# Changing a nanobody against a clostridial sporulation protein

The target was a sporulation protein from Clostridia, or possibly one domain of it: MREIVRDTALELELPAYVVYDMPHIELDGDRRILFERHHGILEYNDTRICIAARDTVVCIDGSGLRLCAMNATELSVAGEIESIVFEKRKSGG

The starting binder was a 114-residue nanobody: DVQLQESGGGLVQAGGSLRLSCAASGSISSLIIVGWWRQAPGKEREFVARIFQGGTKNLADSVKGRFTISIDSAENTLALQMNRLKPEDTAVYYCFAQNEREYWGQGTQVTVSS

Folding the sequences together gives this model.
């Protein structure tokens, strides 16, 4: 017995940013960042960490910055965060 | 604590190759960062290459295209393949690892002669 396929088609109409590889960032004050759907780390030291995402690069400036956890899709940074800047990825990727 | 031991250094002519290896006392795959730094006489220690947990790799611009960093899971070792070596690559090479703390090996000398 075939039930309605339209329920599945309705879920396939999710907003593009949900099905797109868009980064998700959560902040706990100015001390911790959880970064989901990263595309790796471009720069890493105790005052600056730059994280690639699909369409942007997220650069964190501060002091005492360090990775606390990382896997293929998620990472977390701890430290004293002073600024977070979103930069467009350069053409040529 | 993580203990790191480098091997594979030596004397090589310019244009040659060397492969460095670093053995760790614990599982390398559980470390957040593993990598290589180097220090030439009279200079500050400088970054060479690293692997983040999850597989992303960074290499210094001065070694891109010549050096390759990898993990051998079966041997639980970190490797640095160094090709087309230059006299400027002469340095003590240090294995580096990080979890909650930073750990360093004692270093292995690489000397590249003209």
């Amino acid at each position: 017995m075939r039930e309605i396929v339209r329920d599945t088609a309705l879920e396939l109409e999710l907003p593009a940013y949900v099905v797109y590889d868009m980064p998700h960032i959560e902040l706990d004050g100015d001390r911790r960042i959880l970064f989901e759907r990263h595309h790796g780390i471009l720069e890493y030291n105790d005052t600056r960490i730059c994280i690639a995402a699909r369409d942007t690069v997220v650069c964190i400036d501060g002091s005492g910055l360090r990775l606390c956890a990382m896997n293929a899709t998620e990472l977390s940074v701890a430290g004293e965060i002073e600024s977070i800047v979103f930069e467009k990825r350069k053409s040529g990727g | 604590d993580v203990q790191l031991q480098e091997s594979g250094g030596g004397l090589v002519q310019a244009g040659g190759s060397l492969r460095l290896s670093c053995a760790a006392s614990g599982s390398i795959s559980s470390l957040i960062i593993v990598g290589w730094w180097r220090q030439a006489p009279g200079k500050e220690r400088e970054f060479v290459a690293r692997i983040f947990q999850g597989g992303t790799k960074n290499l210094a611009d001065s070694v891109k295209g010549r050096f390759t960093i990898s993990i051998d899971s079966a041997e639980n070792t970190l490797a640095l393949q160094m090709n087309r070596l230059k006299p400027e690559d002469t340095a003590v090479y240090y294995c580096f690892a990080q979890n909650e703390r930073e750990y360093w090996g004692q270093g292995t000398q690489v000397t590249v002669s003209s």

The site on the target comprised the strand residues Leu42 to Tyr44 and Arg66 to Met70, plus the loop residues His38, Gly40, Ile41, Asn71 and Ala72. Numbering runs sequentially along each chain, with no antibody scheme.

In the nanobody's CDR1, Ile32 and Ile33 together covered target Tyr44, Leu67 and Cys68. CDR2 supplied packing through Arg50, Phe52, Gln53 and Thr56 and a hydrogen bond through Asn58, while Asn99 in CDR3 made a backbone hydrogen bond to target Arg66. All structures and binding effects here are computed estimates that only experiments could confirm.

Candidate 1. Phe52Leu replaced a CDR2 ring that lay against target Ile41, Tyr44, Leu67 and Met70. The change was predicted to be deleterious, and the nanobody could no longer be placed reliably. Leucine is also hydrophobic, so this patch probably needed the size or flat face of the ring.

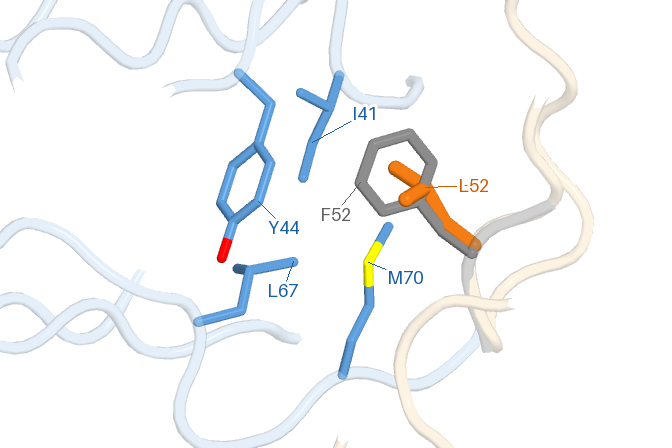
Phe52Leu overlaid on the earlier pose, with the old side chain gray, the new one orange, and target Ile41, Tyr44, Leu67 and Met70 blue. These views use one predicted model apiece and draw its polar contacts as dashes; the text follows the consensus of the predictions, so the two can differ.

Candidate 2. Arg50Leu and Gly54Leu both altered CDR2, where Arg50 rested on target Tyr44 and Gly54 grazed target Asn71 and Ala72. The prediction was deleterious, with no dependable binding arrangement. Either the loss of arginine's long reach or the added bulk at position 54 could have been responsible.

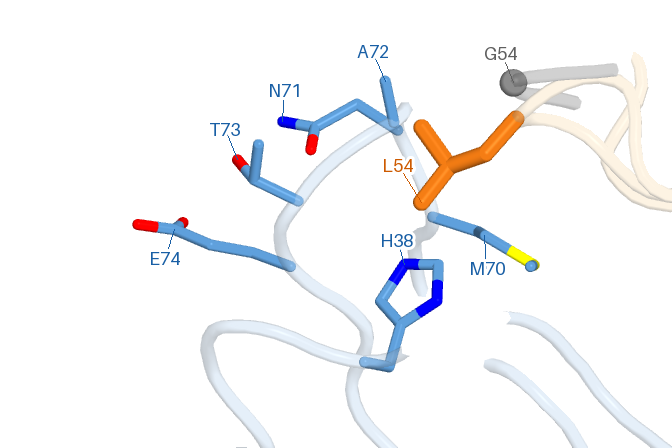
Gly54Leu overlaid on the earlier pose, near target His38 and Met70 to Glu74.

Candidate 3. Gly54Phe put a ring where glycine had skimmed target Asn71 and Ala72, and Glu100Asp shortened a CDR3 residue in marginal contact with target Arg66. Together they were predicted to be deleterious. The modelled complex was too uncertain to show why.

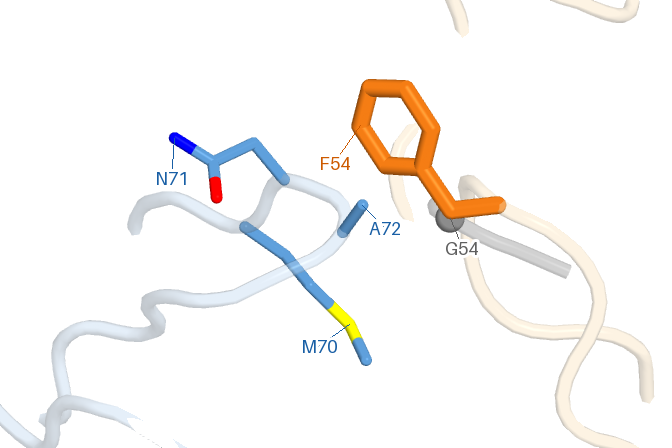
Gly54Phe beside target Met70, Asn71 and Ala72.

Candidate 4. Gly54Val changed the same glycine, alongside Gln98Ser at a CDR3 residue that brushed target Tyr44, Arg66 and Leu67. This pair was also predicted to be deleterious, so the starting sequence remained the working design. No reliable placement emerged. Branched valine may have strained the loop, or serine may have been too short to reach the target.

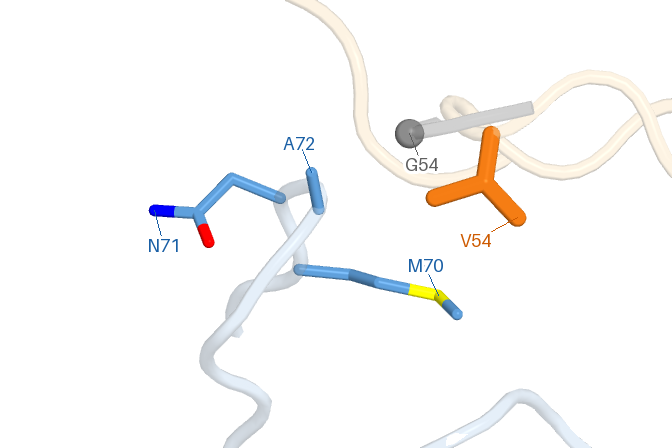
Gly54Val with target Met70, Asn71 and Ala72.

Candidate 5. Gly54Asp added an acid near target Asn71 and Ala72, while Arg101Asn removed a CDR3 positive charge that just reached target Arg66. The combination was predicted to be beneficial and became the working design. Asp54 packed against target His38 and Met70, Asn101 had no consistent partner, and the binder's Thr56 lost its packing on target Gly40. An acid may have suited the histidine, and removing arginine may have eased repulsion from Arg66, but the contributions could not be separated.

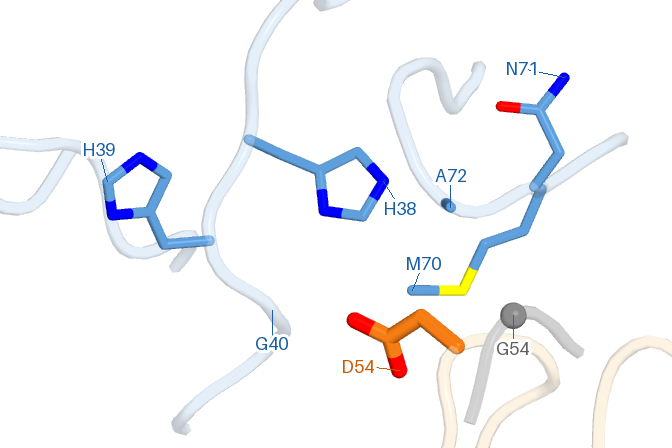
Gly54Asp among target His38 to Gly40 and Met70 to Ala72.

Candidate 6. Arg50Leu was paired with Thr56Asp in CDR2. Arg50 now both lay against target Tyr44 and hydrogen-bonded to its backbone, whereas Thr56 only grazed target Gly40 and Ile41. The predicted effect was strongly deleterious, leaving no credible binding geometry. Leucine's side chain cannot make that hydrogen bond, a plausible cost, though the new acid may also have mattered.

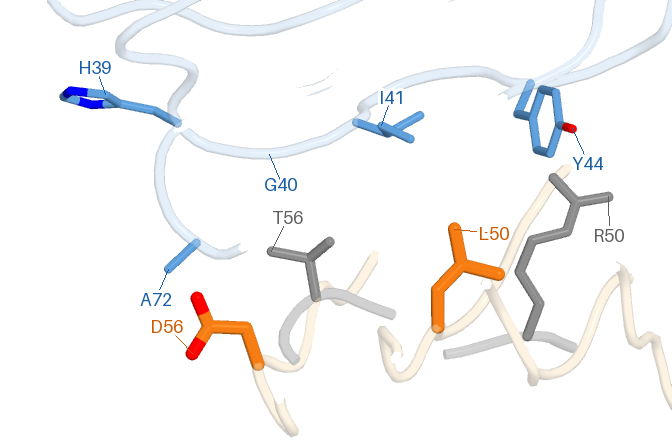
Arg50Leu and Thr56Asp with target His39, Gly40, Ile41, Tyr44 and Ala72.

Candidate 7. Ile32Leu moved a methyl branch in the CDR1 residue covering target Leu67, Cys68 and Ala69. Predicted to be beneficial, it was carried into the working design. Leu32 kept those partners and also reached target Met70. Because the two side chains have the same size and similar hydrophobicity, the gain probably came from shape.

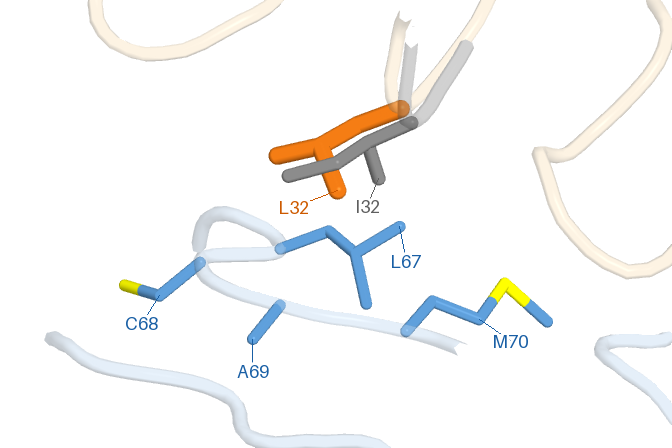
Ile32Leu against target Leu67 to Met70.

Candidate 8. Asp54Trp replaced the acid lying on target His38 and Met70, and Asn58Leu replaced the CDR2 amide bonded to the backbone of target Ile41. The pair was predicted to be strongly deleterious. Trp54 shifted onto target Asn71 and Ala72, while Leu58 lay against target Leu42 and Glu43 without the hydrogen bond. The new packing apparently did not repay the lost interactions.

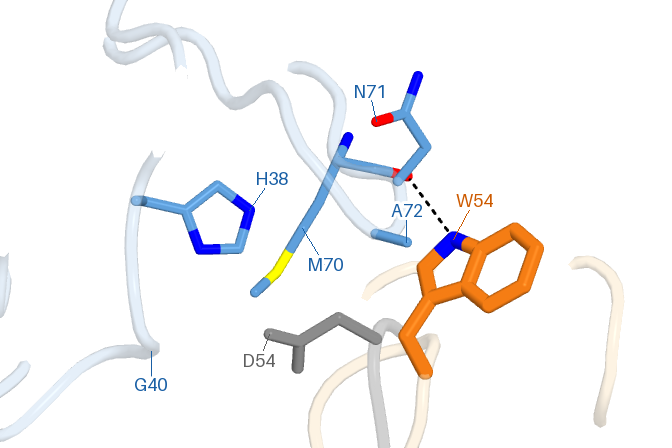
Asp54Trp with target His38, Gly40 and Met70 to Ala72.

Candidate 9. Arg50Ile altered the residue resting on target Tyr44, and Gln98Tyr altered one that by now hydrogen-bonded to that tyrosine and to the backbone of target Leu67. A strongly deleterious prediction followed, with the nanobody's position unresolved. Both changes removed flexible polar side chains around Tyr44, and either could have spoiled the fit.

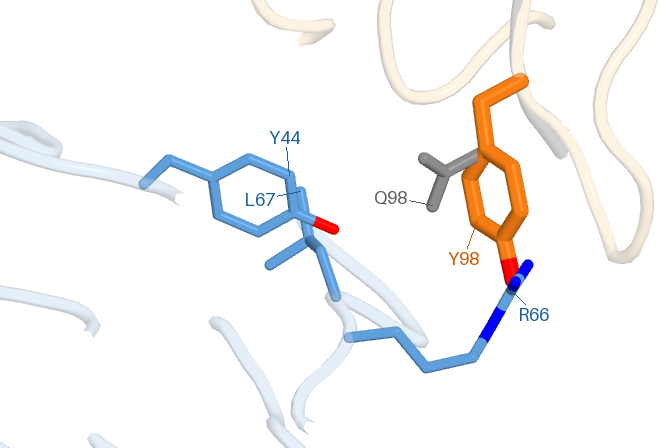
Gln98Tyr overlaid on the earlier pose, with target Tyr44, Arg66 and Leu67.

Candidate 10. Asn58Phe exchanged the amide bonded to the backbone of target Ile41 for an aromatic ring. On its own, this was predicted to be strongly deleterious. No trustworthy complex emerged. An exposed backbone group favors a polar partner, and phenylalanine probably offered only bulk there.

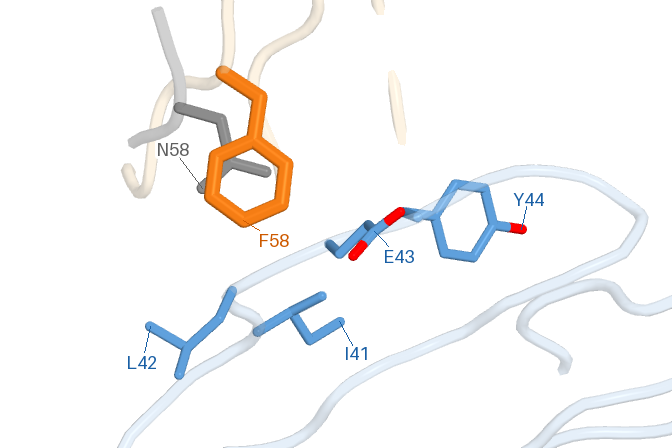
Asn58Phe beside target Ile41 to Tyr44.

Candidate 11. Asp54Ser removed the charge next to target His38 and Met70, while Asn58Trp enlarged the hydrogen-bonding partner of target Ile41. These changes were predicted to be strongly deleterious and gave no settled binding mode. Given candidate 10, a large ring at position 58 was the likelier cause, although serine may have contributed.

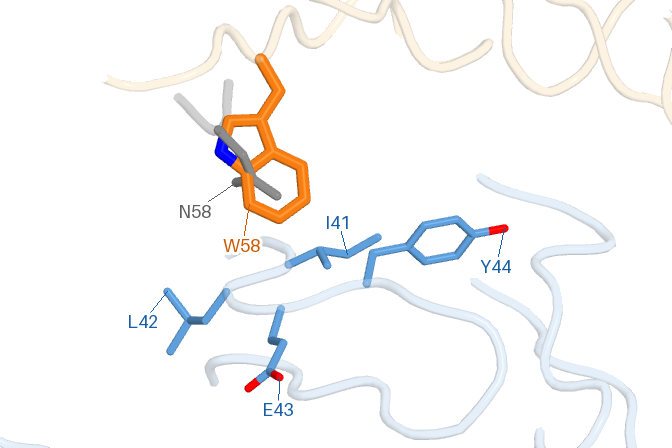
Asn58Trp beside target Ile41 to Tyr44.

Candidate 12. Gln53Ala trimmed a CDR2 side chain that now only brushed target Met70, and Asp54Glu lengthened the acid on target His38 and Met70. The prediction was beneficial, and both entered the working design. Ala53 still grazed Met70, while Glu54 kept the earlier contacts and added target Asn71 and Ala72. The longer acid plausibly spanned the two target loops better, though the smaller neighbor may have helped too.

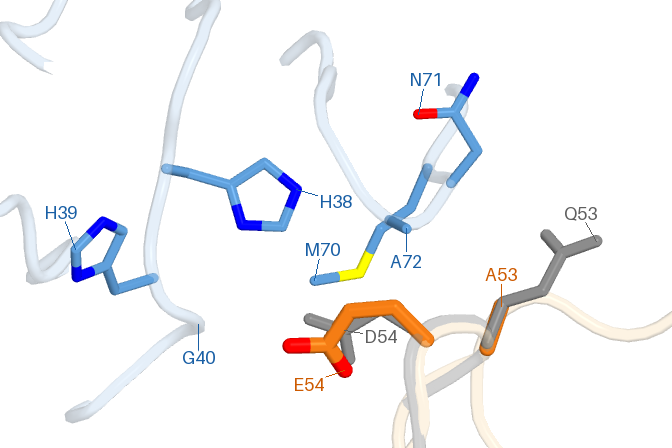
Asp54Glu and Gln53Ala with target His38 to Gly40 and Met70 to Ala72.

Candidate 13. Glu100Asp shortened a CDR3 residue that now made a backbone hydrogen bond to target Arg66. It was predicted to be neutral and was not kept. Asp100 preserved both the bond and the charge, so length seemed unimportant. This also hinted that Phe54 had been the problem in candidate 3, albeit in a different background.

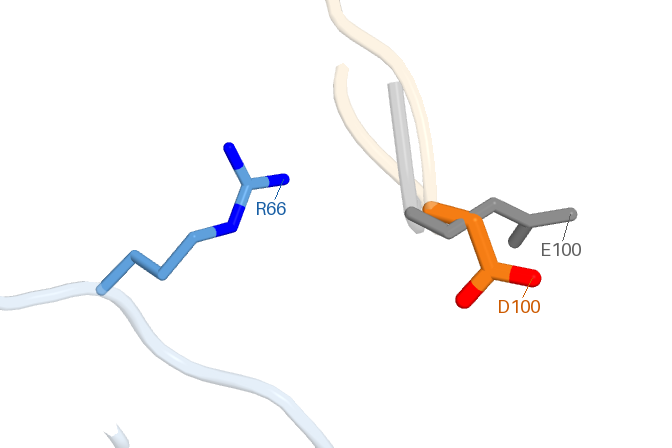
Glu100Asp next to target Arg66.

Candidate 14. Arg50Asp reversed the charge of the residue that lay on target Tyr44 and bonded to its backbone. The change was predicted to be strongly deleterious, with no convincing placement. Short, acidic aspartate probably could replace neither arginine's reach nor its hydrogen-bond donors, features that leucine and isoleucine had also lacked.

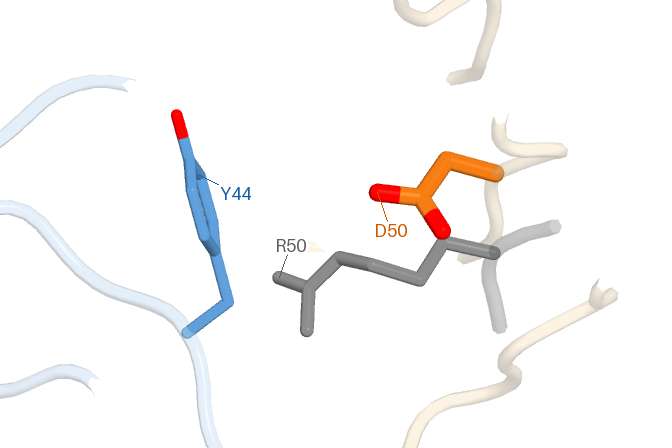
Arg50Asp next to target Tyr44.

Candidate 15. Leu32Ile restored the original CDR1 residue where leucine covered target Leu67, Cys68 and Ala69. The reversal was predicted to be strongly deleterious. Ile32 touched the same residues, so the contacts did not explain the loss, but the preference for leucine agreed with candidate 7.

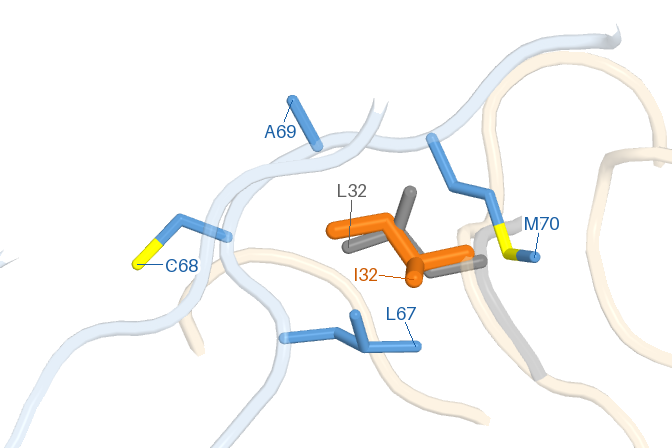
Leu32Ile against target Leu67 to Met70.

Candidate 16. Asn58Gln lengthened the amide bonded to the backbone of target Ile41, and Asn101Arg restored arginine at a position just within reach of target Arg66. The predicted effect was deleterious. Gln58 bonded to the backbones of target Ile41 and Leu42, while Arg101 remained peripheral. The extra bond may have been outweighed by a poorer fit or by renewed repulsion from Arg66.

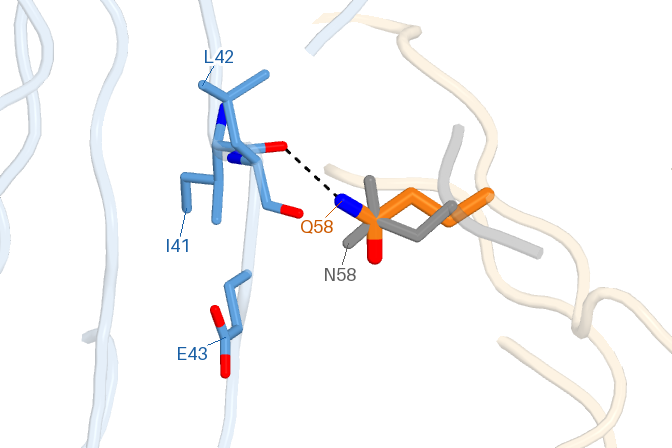
Asn58Gln with target Ile41, Leu42 and Glu43.

Candidate 17. Leu32Phe enlarged the residue on target Leu67, Cys68 and Ala69, while Glu54Lys reversed the charge against target His38, Met70, Asn71 and Ala72. Together they were predicted to be strongly deleterious, and the complex became uncertain. Crowding by the ring and a mismatched positive charge were both possible causes.

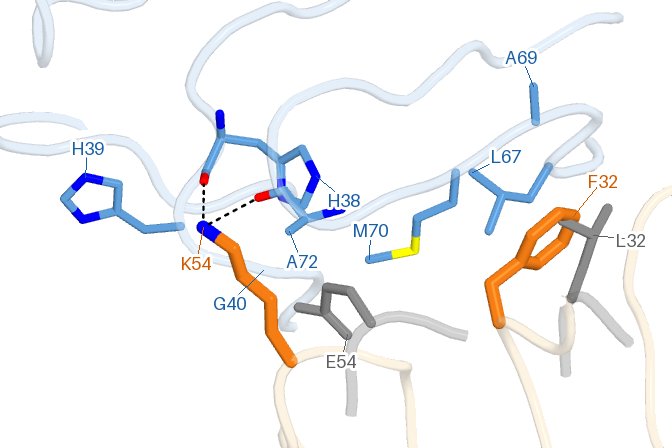
Glu54Lys and Leu32Phe with target residues including His38, Leu67, Ala69, Met70 and Ala72.

Candidate 18. Asn58Tyr put a phenol in place of the amide bonded to the backbone of target Ile41. It was predicted to be strongly deleterious. Tyr58 merely skimmed target Leu42. Elsewhere, the binder's Phe52 lost its packing on target Leu67, and its Asn99 lost the backbone bond to target Arg66, suggesting that the ring had shifted the nanobody.

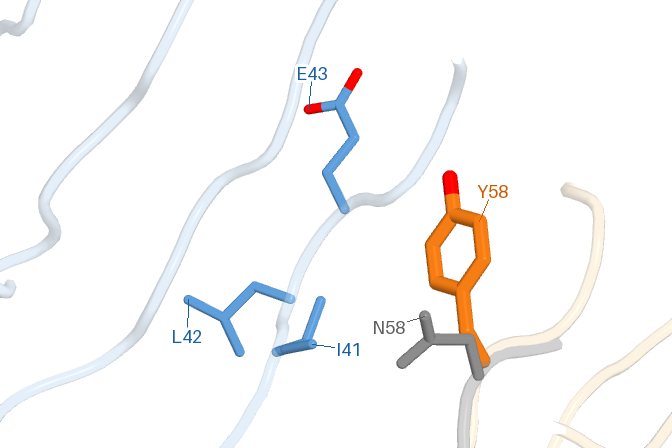
Asn58Tyr with target Ile41, Leu42 and Glu43.

The best design overall was candidate 12, which differed from the start by Ile32Leu, Gln53Ala, Gly54Glu and Arg101Asn. Together these changes were predicted to be strongly beneficial, although confidence in the modelled interface was only moderate.

Its sequence was: DVQLQESGGGLVQAGGSLRLSCAASGSISSLLIVGWWRQAPGKEREFVARIFAEGTKNLADSVKGRFTISIDSAENTLALQMNRLKPEDTAVYYCFAQNENEYWGQGTQVTVSS

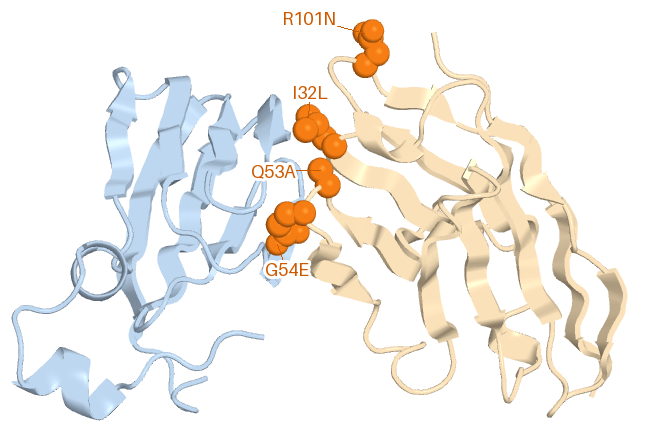
The final complex, with the target pale blue, the binder pale orange and the side chains that differ from the start as orange spheres.

For this target, the predictions favor a closely fitted hydrophobic center. That means the binder's Phe52 ring over target Ile41, Tyr44, Leu67 and Met70, and leucine in preference to isoleucine at position 32, along target Leu67 to Ala69. The binder's Ile33 also packed on target Tyr44 and Leu67 but was never varied.

Around that center, they favor polar binder side chains of suitable length: long Arg50 at target Tyr44, compact Asn58 at the backbone of target Ile41, and Glu54 between target His38 and Met70 to Ala72. In CDR3, the model had Gln98 bonding to target Tyr44 and Leu67, with Asn99 and Glu100 making backbone bonds to target Arg66, and either acid served at position 100. Support for the binder's Ala53, Glu54, Gln98 and Asn101 is less direct, since those positions never changed alone. The predictions argue most clearly against aromatic rings at position 58, an acid at position 50, isoleucine at position 32 and trading the Phe52 ring for leucine.